Q: What is the target, and where is its binding site?

A: It is thioredoxin from Mollicutes, a small redox protein. The site spans Trp30 to Pro33, Val58 to Gln66, Ile70 to Pro74 and Val89 to Phe91, plus Met36 and Thr9 to Ala11. All structures and binding effects here are computed, so however plausible, they remain unmeasured.

Q: The target's sequence is MAEMIKVSTKAEFDKLISEGKTFVDFNATWCGPCKMQMPLVHMLSQKTEGVKFIDLDVDLVPEVAQQYQIMSIPTLMLFEEGKELKKNVGFMDPTKLDNFIK

The binder, a nanobody numbered sequentially along its chain, starts as QVQLVESGGGLVQPGGSLRLSCAASGIDIEYSTTGWYRQAPGKQRELVARSIYGEPPAYADSVKGRFTISRDNDKSTVYLQMNSLKPEDTAVYYCNIAGDREASQGYSLSWGQGTQVTVSS

Computed backbone of the complex, before any changes:
Amino acid sequence: MAEMIKVSTKAEFDKLISEGKTFVDFNATWCGPCKMQMPLVHMLSQKTEGVKFIDLDVDLVPEVAQQYQIMSIPTLMLFEEGKELKKNVGFMDPTKLDNFIK
Amino acid sequence: QVQLVESGGGLVQPGGSLRLSCAASGIDIEYSTTGWYRQAPGKQRELVARSIYGEPPAYADSVKGRFTISRDNDKSTVYLQMNSLKPEDTAVYYCNIAGDREASQGYSLSWGQGTQVTVSS
Repeated sequence: MAEMIKVSTKAEFDKLISEGKTFVDFNATWCGPCKMQMPLVHMLSQKTEGVKFIDLDVDLVPEVAQQYQIMSIPTLMLFEEGKELKKNVGFMDPTKLDNFIK
Repeated sequence: QVQLVESGGGLVQPGGSLRLSCAASGIDIEYSTTGWYRQAPGKQRELVARSIYGEPPAYADSVKGRFTISRDNDKSTVYLQMNSLKPEDTAVYYCNIAGDREASQGYSLSWGQGTQVTVSS
């Protein structure tokens, strides 16, 4: 059972997204909508194989948030082989999450 | 449009003090989450201080007891008071204000262009 991967550096983040498919939850601990999003992302991770799931705290790793021009949280992104595939700004309900990761 | 302008940086000797200001326009800062970050040459940007409405401020361990975040709602300005400055505090300092875009949708993040602080003897 894979847990959300909490990264602490840009180097760690870059390595994780470089291979395969990676889902990223840009969030902060003080963000109410982010706290609502996280359980749904956890449930998605439990039923999705072949995708890494990253918890990116914008206070912990602001350099990554700056690099991807994250102007709002939560922001959810999907990467494949180091390249951005999809981006959603704001909270996603379970139906939208299921469609997003396809 | 939210616009943030940092000021108050400069050259100061170790042990000195500076007060940084972040003038905000286009956003009501009273109930916002505000913060200060810094980025030293060759290093990642890091959180220095965070102020959440209704909660005590939080600080990075490296600045606790030396730095104080505050705000003046009438002037739409966020402050960082920096005392007992060390060479390690040399960095570009950025303010950040997270405002509520839509009640349940999330928070917008706004960044300034930064102000340089140099601590050198």

What does S104R do in the binder's CDR3 loop?

A: The starting design has no reliable pose, so Ser104 has no known partner. The mutation is predicted to leave binding about the same. The pose remains uncertain with arginine, and the starting design stays the incumbent, the best so far.

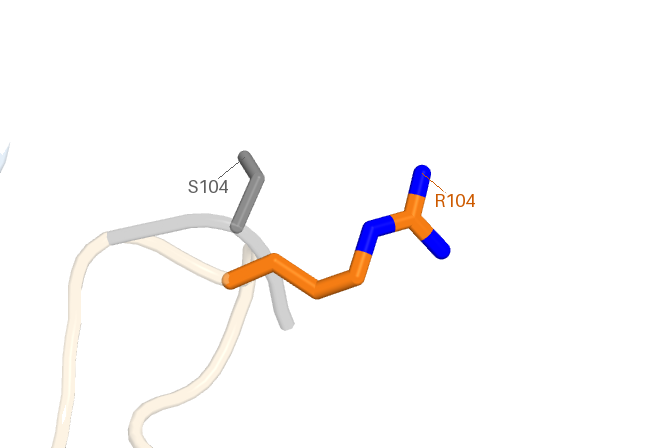
S104R, with no target residue near enough to draw; close-ups show old side chains in gray, new ones in orange and target residues in blue. Each close-up shows one of several predicted models, with close polar atoms joined by dashes; the description keeps to bonds found in a majority of the models.

Q: What about A98K, also in CDR3?

A: Ala98 likewise has no assignable contacts. Lysine is predicted to diminish binding and is dropped. A long, charged side chain may be hard to accommodate here, but with the pose still unsettled, that is a guess.

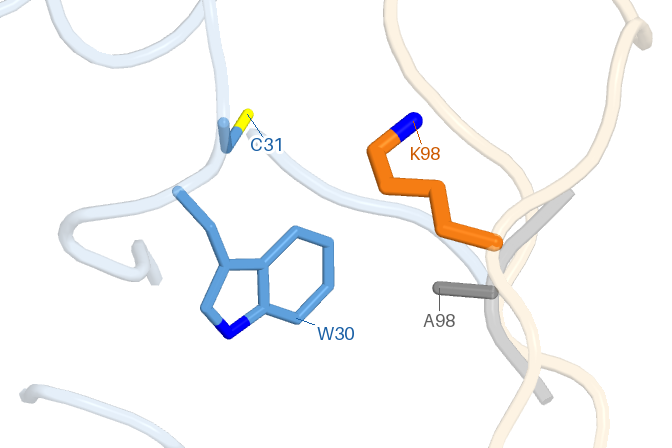
A98K with the target's Trp30 and Cys31.

Q: How does S104L fare?

A: Replacing the same unplaced serine with leucine leaves predicted binding essentially unchanged. No dependable pose emerges, and the incumbent stays.

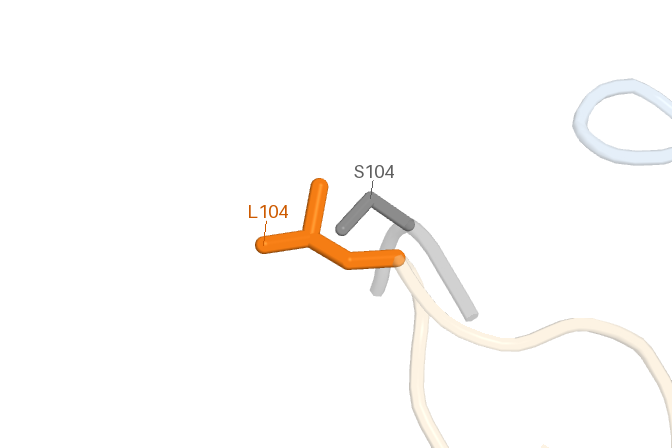
S104L, with no target residue within drawing range.

Q: And T33V, in CDR1?

A: Thr33 has no established contacts. This candidate is predicted to strengthen binding and becomes the incumbent. A pose now emerges, with Val33 resting against the target's Trp30. Valine resembles threonine in shape but has a methyl in place of the hydroxyl, which probably suits the tryptophan's nonpolar ring.

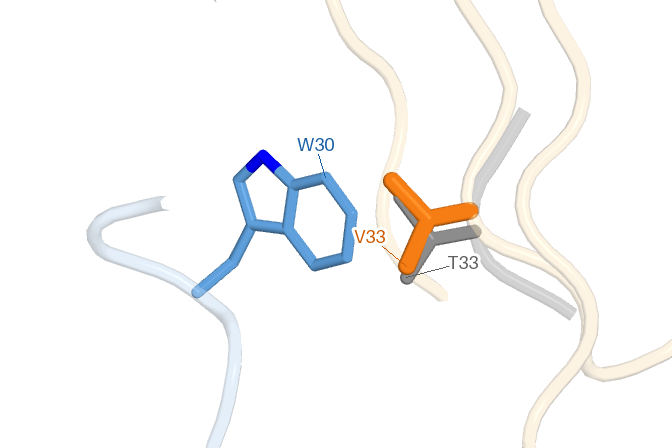
T33V with the target's Trp30.

Q: What happens with V33I and I52D together?

A: The binder's Val33 and Ile52, the latter in CDR2, both lie against the target's Trp30. The pair is predicted to weaken binding, so Val33 and Ile52 stay. The pose becomes uncertain. Aspartate may put an unwelcome charge beside the ring, or isoleucine may crowd it; this candidate cannot separate the two.

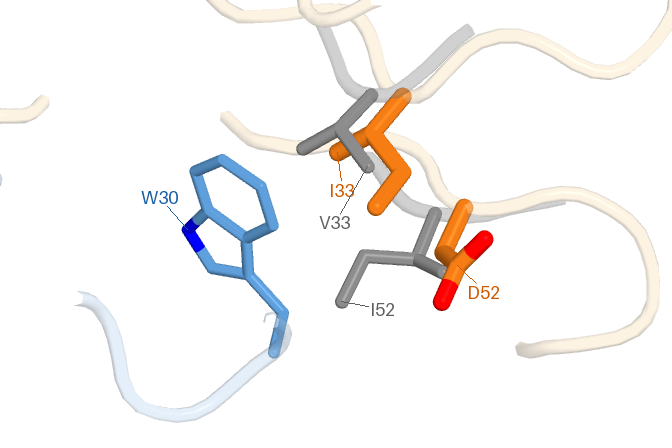
V33I and I52D with the target's Trp30.

Q: What does Y107N do in CDR3?

A: Tyr107 lies against the target's Trp30 and Cys31, while its backbone hydrogen-bonds to Ser72 and to the backbone of Ile73. Asparagine is predicted to diminish binding sharply and is discarded. No reliable pose remains. A small amide probably cannot cover the surface that the aromatic ring did.

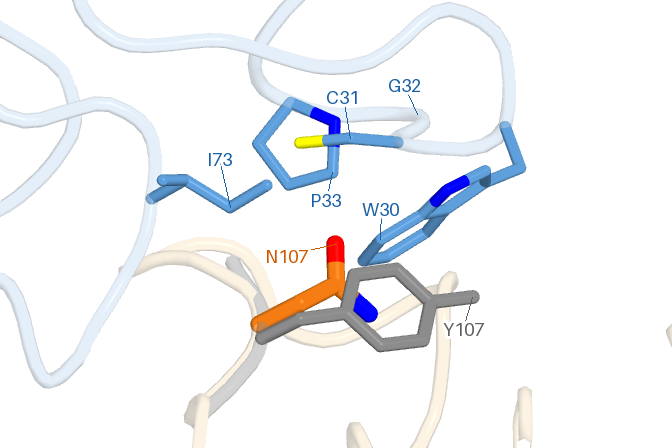
Y107N with the target's Trp30 to Pro33 and Ile73.

Q: How about R50Y, in CDR2?

A: Arg50 leans on the target's Trp30 and forms a salt bridge with Asp59. The mutation is predicted to weaken binding greatly, so arginine stays. The candidate has no settled pose. Tyrosine could in principle lie against a tryptophan, but it lacks the positive charge that Asp59 seems to need.

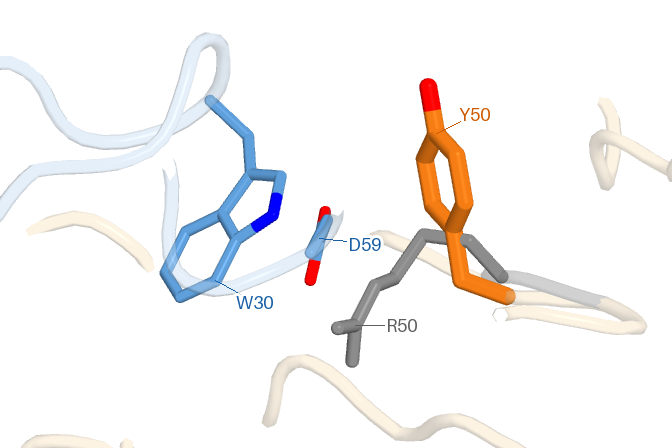
R50Y, overlaid on the incumbent's pose, with the target's Trp30 and Asp59.

Q: What comes of Y107D?

A: It replaces the tyrosine that covers the target's Trp30 and Cys31 and bonds to Ser72 and Ile73. Aspartate is predicted to diminish binding severely and is set aside. Again the pose dissolves. As with asparagine, losing the ring is the likely cause, and a charge may add to the cost.

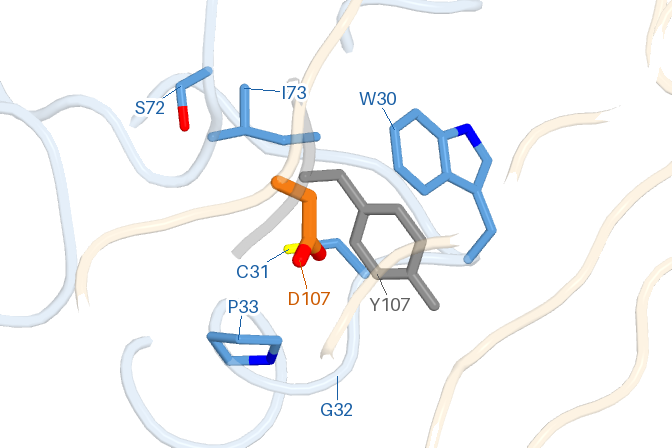
Y107D with the target's Trp30 to Pro33, Ser72 and Ile73.

Q: What about D100E with R101D, both in CDR3?

A: Asp100 has no persistent target contact, while Arg101 hydrogen-bonds to the target's Ser72. Together the mutations are predicted to boost binding, and both are carried forward. Neither new residue touches the target steadily, but the binder's Ser104 now bonds to Ser72, and Tyr107 gains contact with the target's Pro33. The loop may settle differently, though neither mutation can be credited alone.

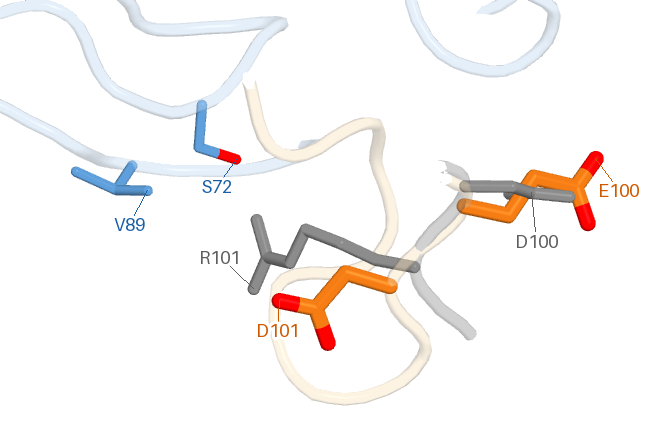
D100E and R101D with the target's Ser72 and Val89.

Q: And G106L, in the same loop?

A: Gly106 only grazes the target's Pro33, Ile73 and Pro74. Leucine is predicted to strengthen binding and joins the incumbent. It nestles against the target's Ser72 and Gly90, and the neighboring Gln105 now meets the target's Phe91. The binder's Ser104 and Tyr107 lose their hydrogen bonds to Ser72, so the added packing apparently outweighs them.

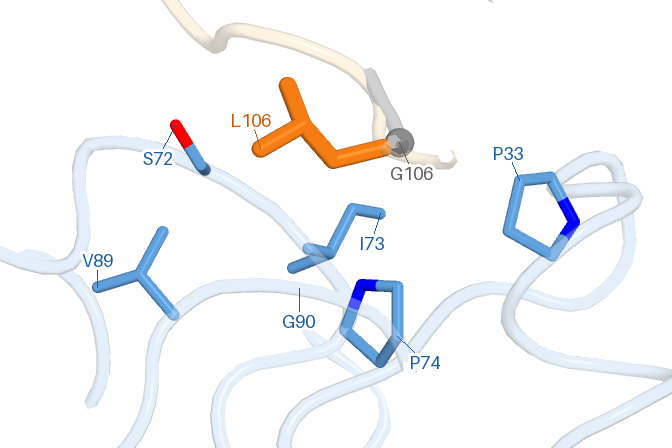
G106L with the target's Pro33, Ser72 to Pro74, Val89 and Gly90.

Q: What does Q105G do?

A: Gln105 rests on the target's Phe91. Removing its side chain is predicted to weaken binding substantially, so glutamine stays. Gly105 merely brushes the target's Pro33, although Leu106 gains contact with the target's Val89 and Tyr107 with Ile73. Those gains seem not to repay the lost Phe91 packing, and glycine may also loosen the loop.

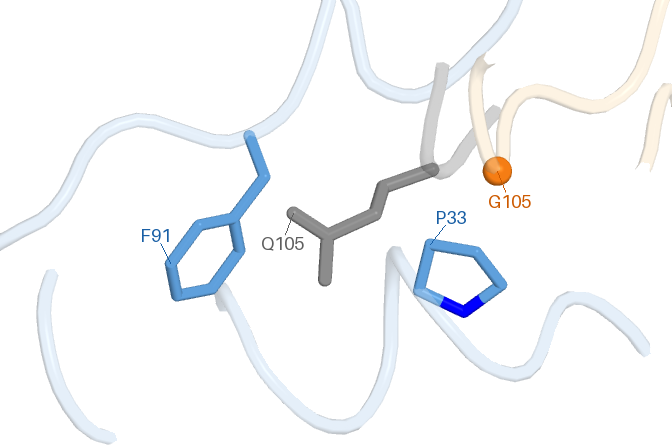
Q105G with the target's Pro33 and Phe91.

Q: How does L109T fare, further along CDR3?

A: Leu109 lies against the target's Met71 and Ile73 and shares a backbone hydrogen bond with Met71. Threonine is predicted to diminish binding steeply and is not kept. The pose is no longer dependable. A shorter, partly polar side chain probably fits these two hydrophobic residues poorly.

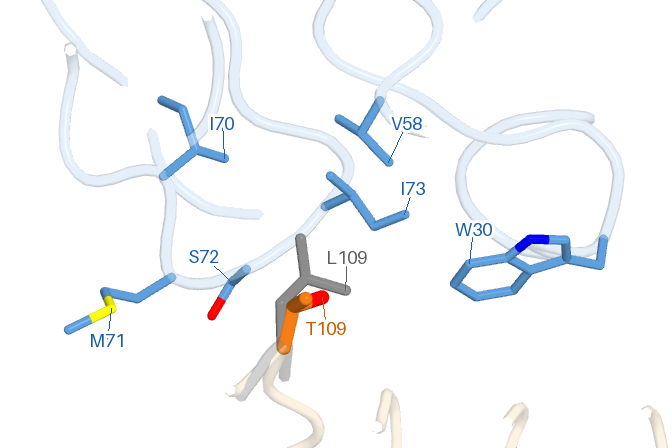
L109T, overlaid on the incumbent's pose, with the target's Trp30, Val58 and Ile70 to Ile73.

Q: What about Y107T?

A: Tyr107 now covers the target's Trp30, Cys31 and Pro33 and keeps its backbone bond with Ile73. The candidate is predicted to weaken binding drastically, and the incumbent stands. It has no reliable pose. Threonine is uncharged, like asparagine, which points to the missing ring as the shared problem.

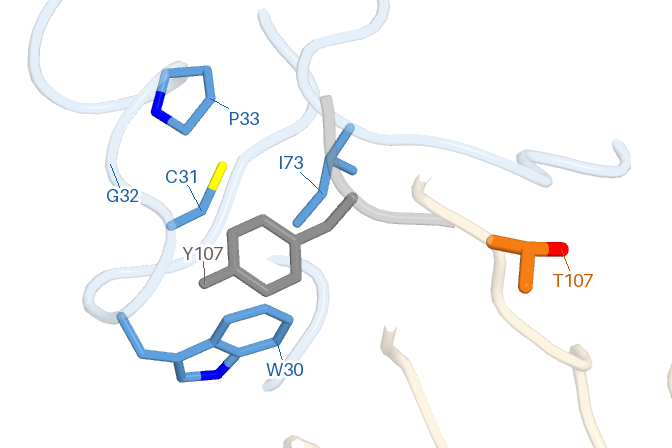
Y107T, overlaid on the incumbent's pose, with the target's Trp30 to Pro33 and Ile73.

Q: What does S104L do in the present incumbent?

A: Ser104 makes only glancing contact with the target's Gly90. This time leucine is predicted to boost binding, and it is adopted. Leu104 also just skims Gly90, so the contacts do not explain the gain. The same mutation was neutral in the starting design, suggesting that its effect depends on the surrounding sequence.

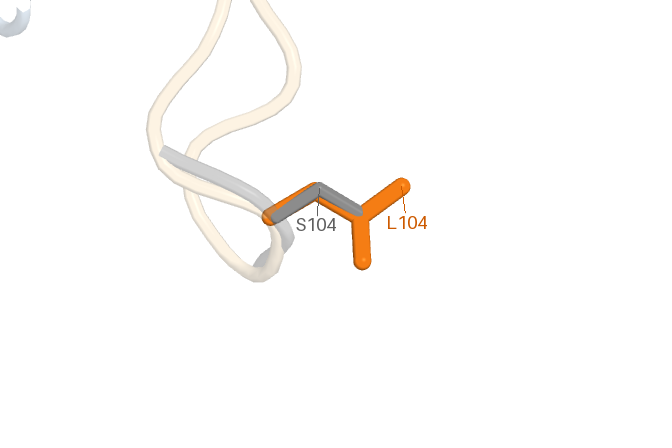
S104L, with no target residue close enough to show.

Q: And Y107T with Leu104 in place?

A: Tyr107 still lies on the target's Trp30, Cys31 and Pro33 and bonds to the backbone of Ile73. Once more, threonine is predicted to diminish binding greatly and is dropped. The pose becomes uncertain, so Leu104 apparently cannot compensate for the ring.

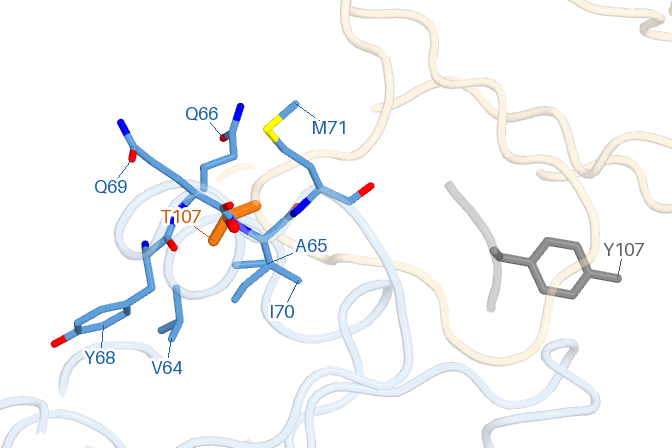
Y107T, overlaid on the incumbent's pose, with the target's Val64 to Gln66 and Tyr68 to Met71.

Q: How does Q105G fare alongside Leu104?

A: Gln105 still sits against the target's Phe91. Glycine is predicted to weaken binding, though less than before, and is not retained. Gly105 now forms a backbone-to-backbone hydrogen bond with Phe91, which may partly offset the lost side-chain packing.

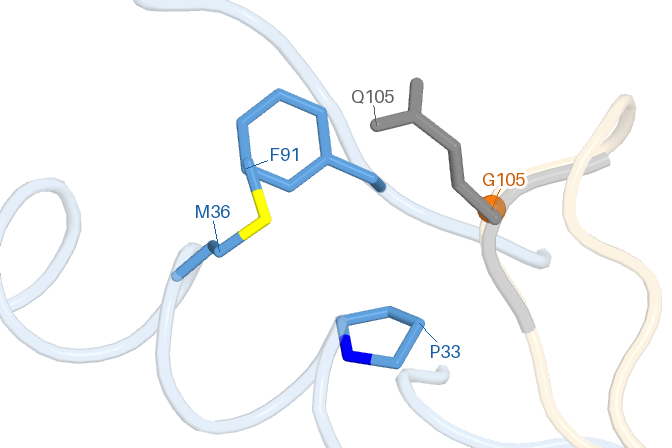
Q105G with the target's Pro33, Met36 and Phe91.

Q: Which design is best overall?

A: The one carrying T33V, D100E, R101D, S104L and G106L. It is predicted to bind far more strongly than the starting design, and its interface is modelled with confidence. Its sequence is QVQLVESGGGLVQPGGSLRLSCAASGIDIEYSVTGWYRQAPGKQRELVARSIYGEPPAYADSVKGRFTISRDNDKSTVYLQMNSLKPEDTAVYYCNIAGEDEALQLYSLSWGQGTQVTVSS

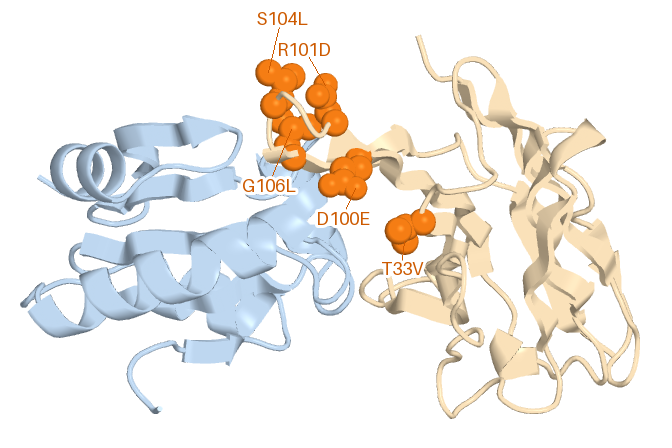
The final complex, with the target in pale blue, the binder in pale orange and side chains that differ from the start as orange spheres.

Q: What does this target want from a binder?

A: The predictions favor surrounding the target's Trp30 with the binder's Val33, Arg50, Ile52, Ala98 and Tyr107. They favor a positive charge at binder position 50, facing the target's Asp59, and an aromatic ring at 107, reaching Cys31 and Pro33.

They also favor leucine at binder position 109 against the target's Met71 and Ile73, leucine at 106 against Ser72 and Gly90, and a side chain such as glutamine at 105 against Phe91. The backbones of 107 and 109 pair with those of the target's Ile73 and Met71. Leucine at 104 and the Glu100–Asp101 pair are favored too, perhaps acting indirectly.

The binder's framework contributes as well, although it was never varied. Tyr37 and Leu47 meet the target's Asp59, Arg45 meets Pro62 and Gln66, and Gln44 meets Thr9, Lys10 and Glu63.

In the binder, the predictions argue against small polar residues at 107, threonine at 109, tyrosine at 50, glycine at 105, lysine at 98, and isoleucine at 33 combined with aspartate at 52.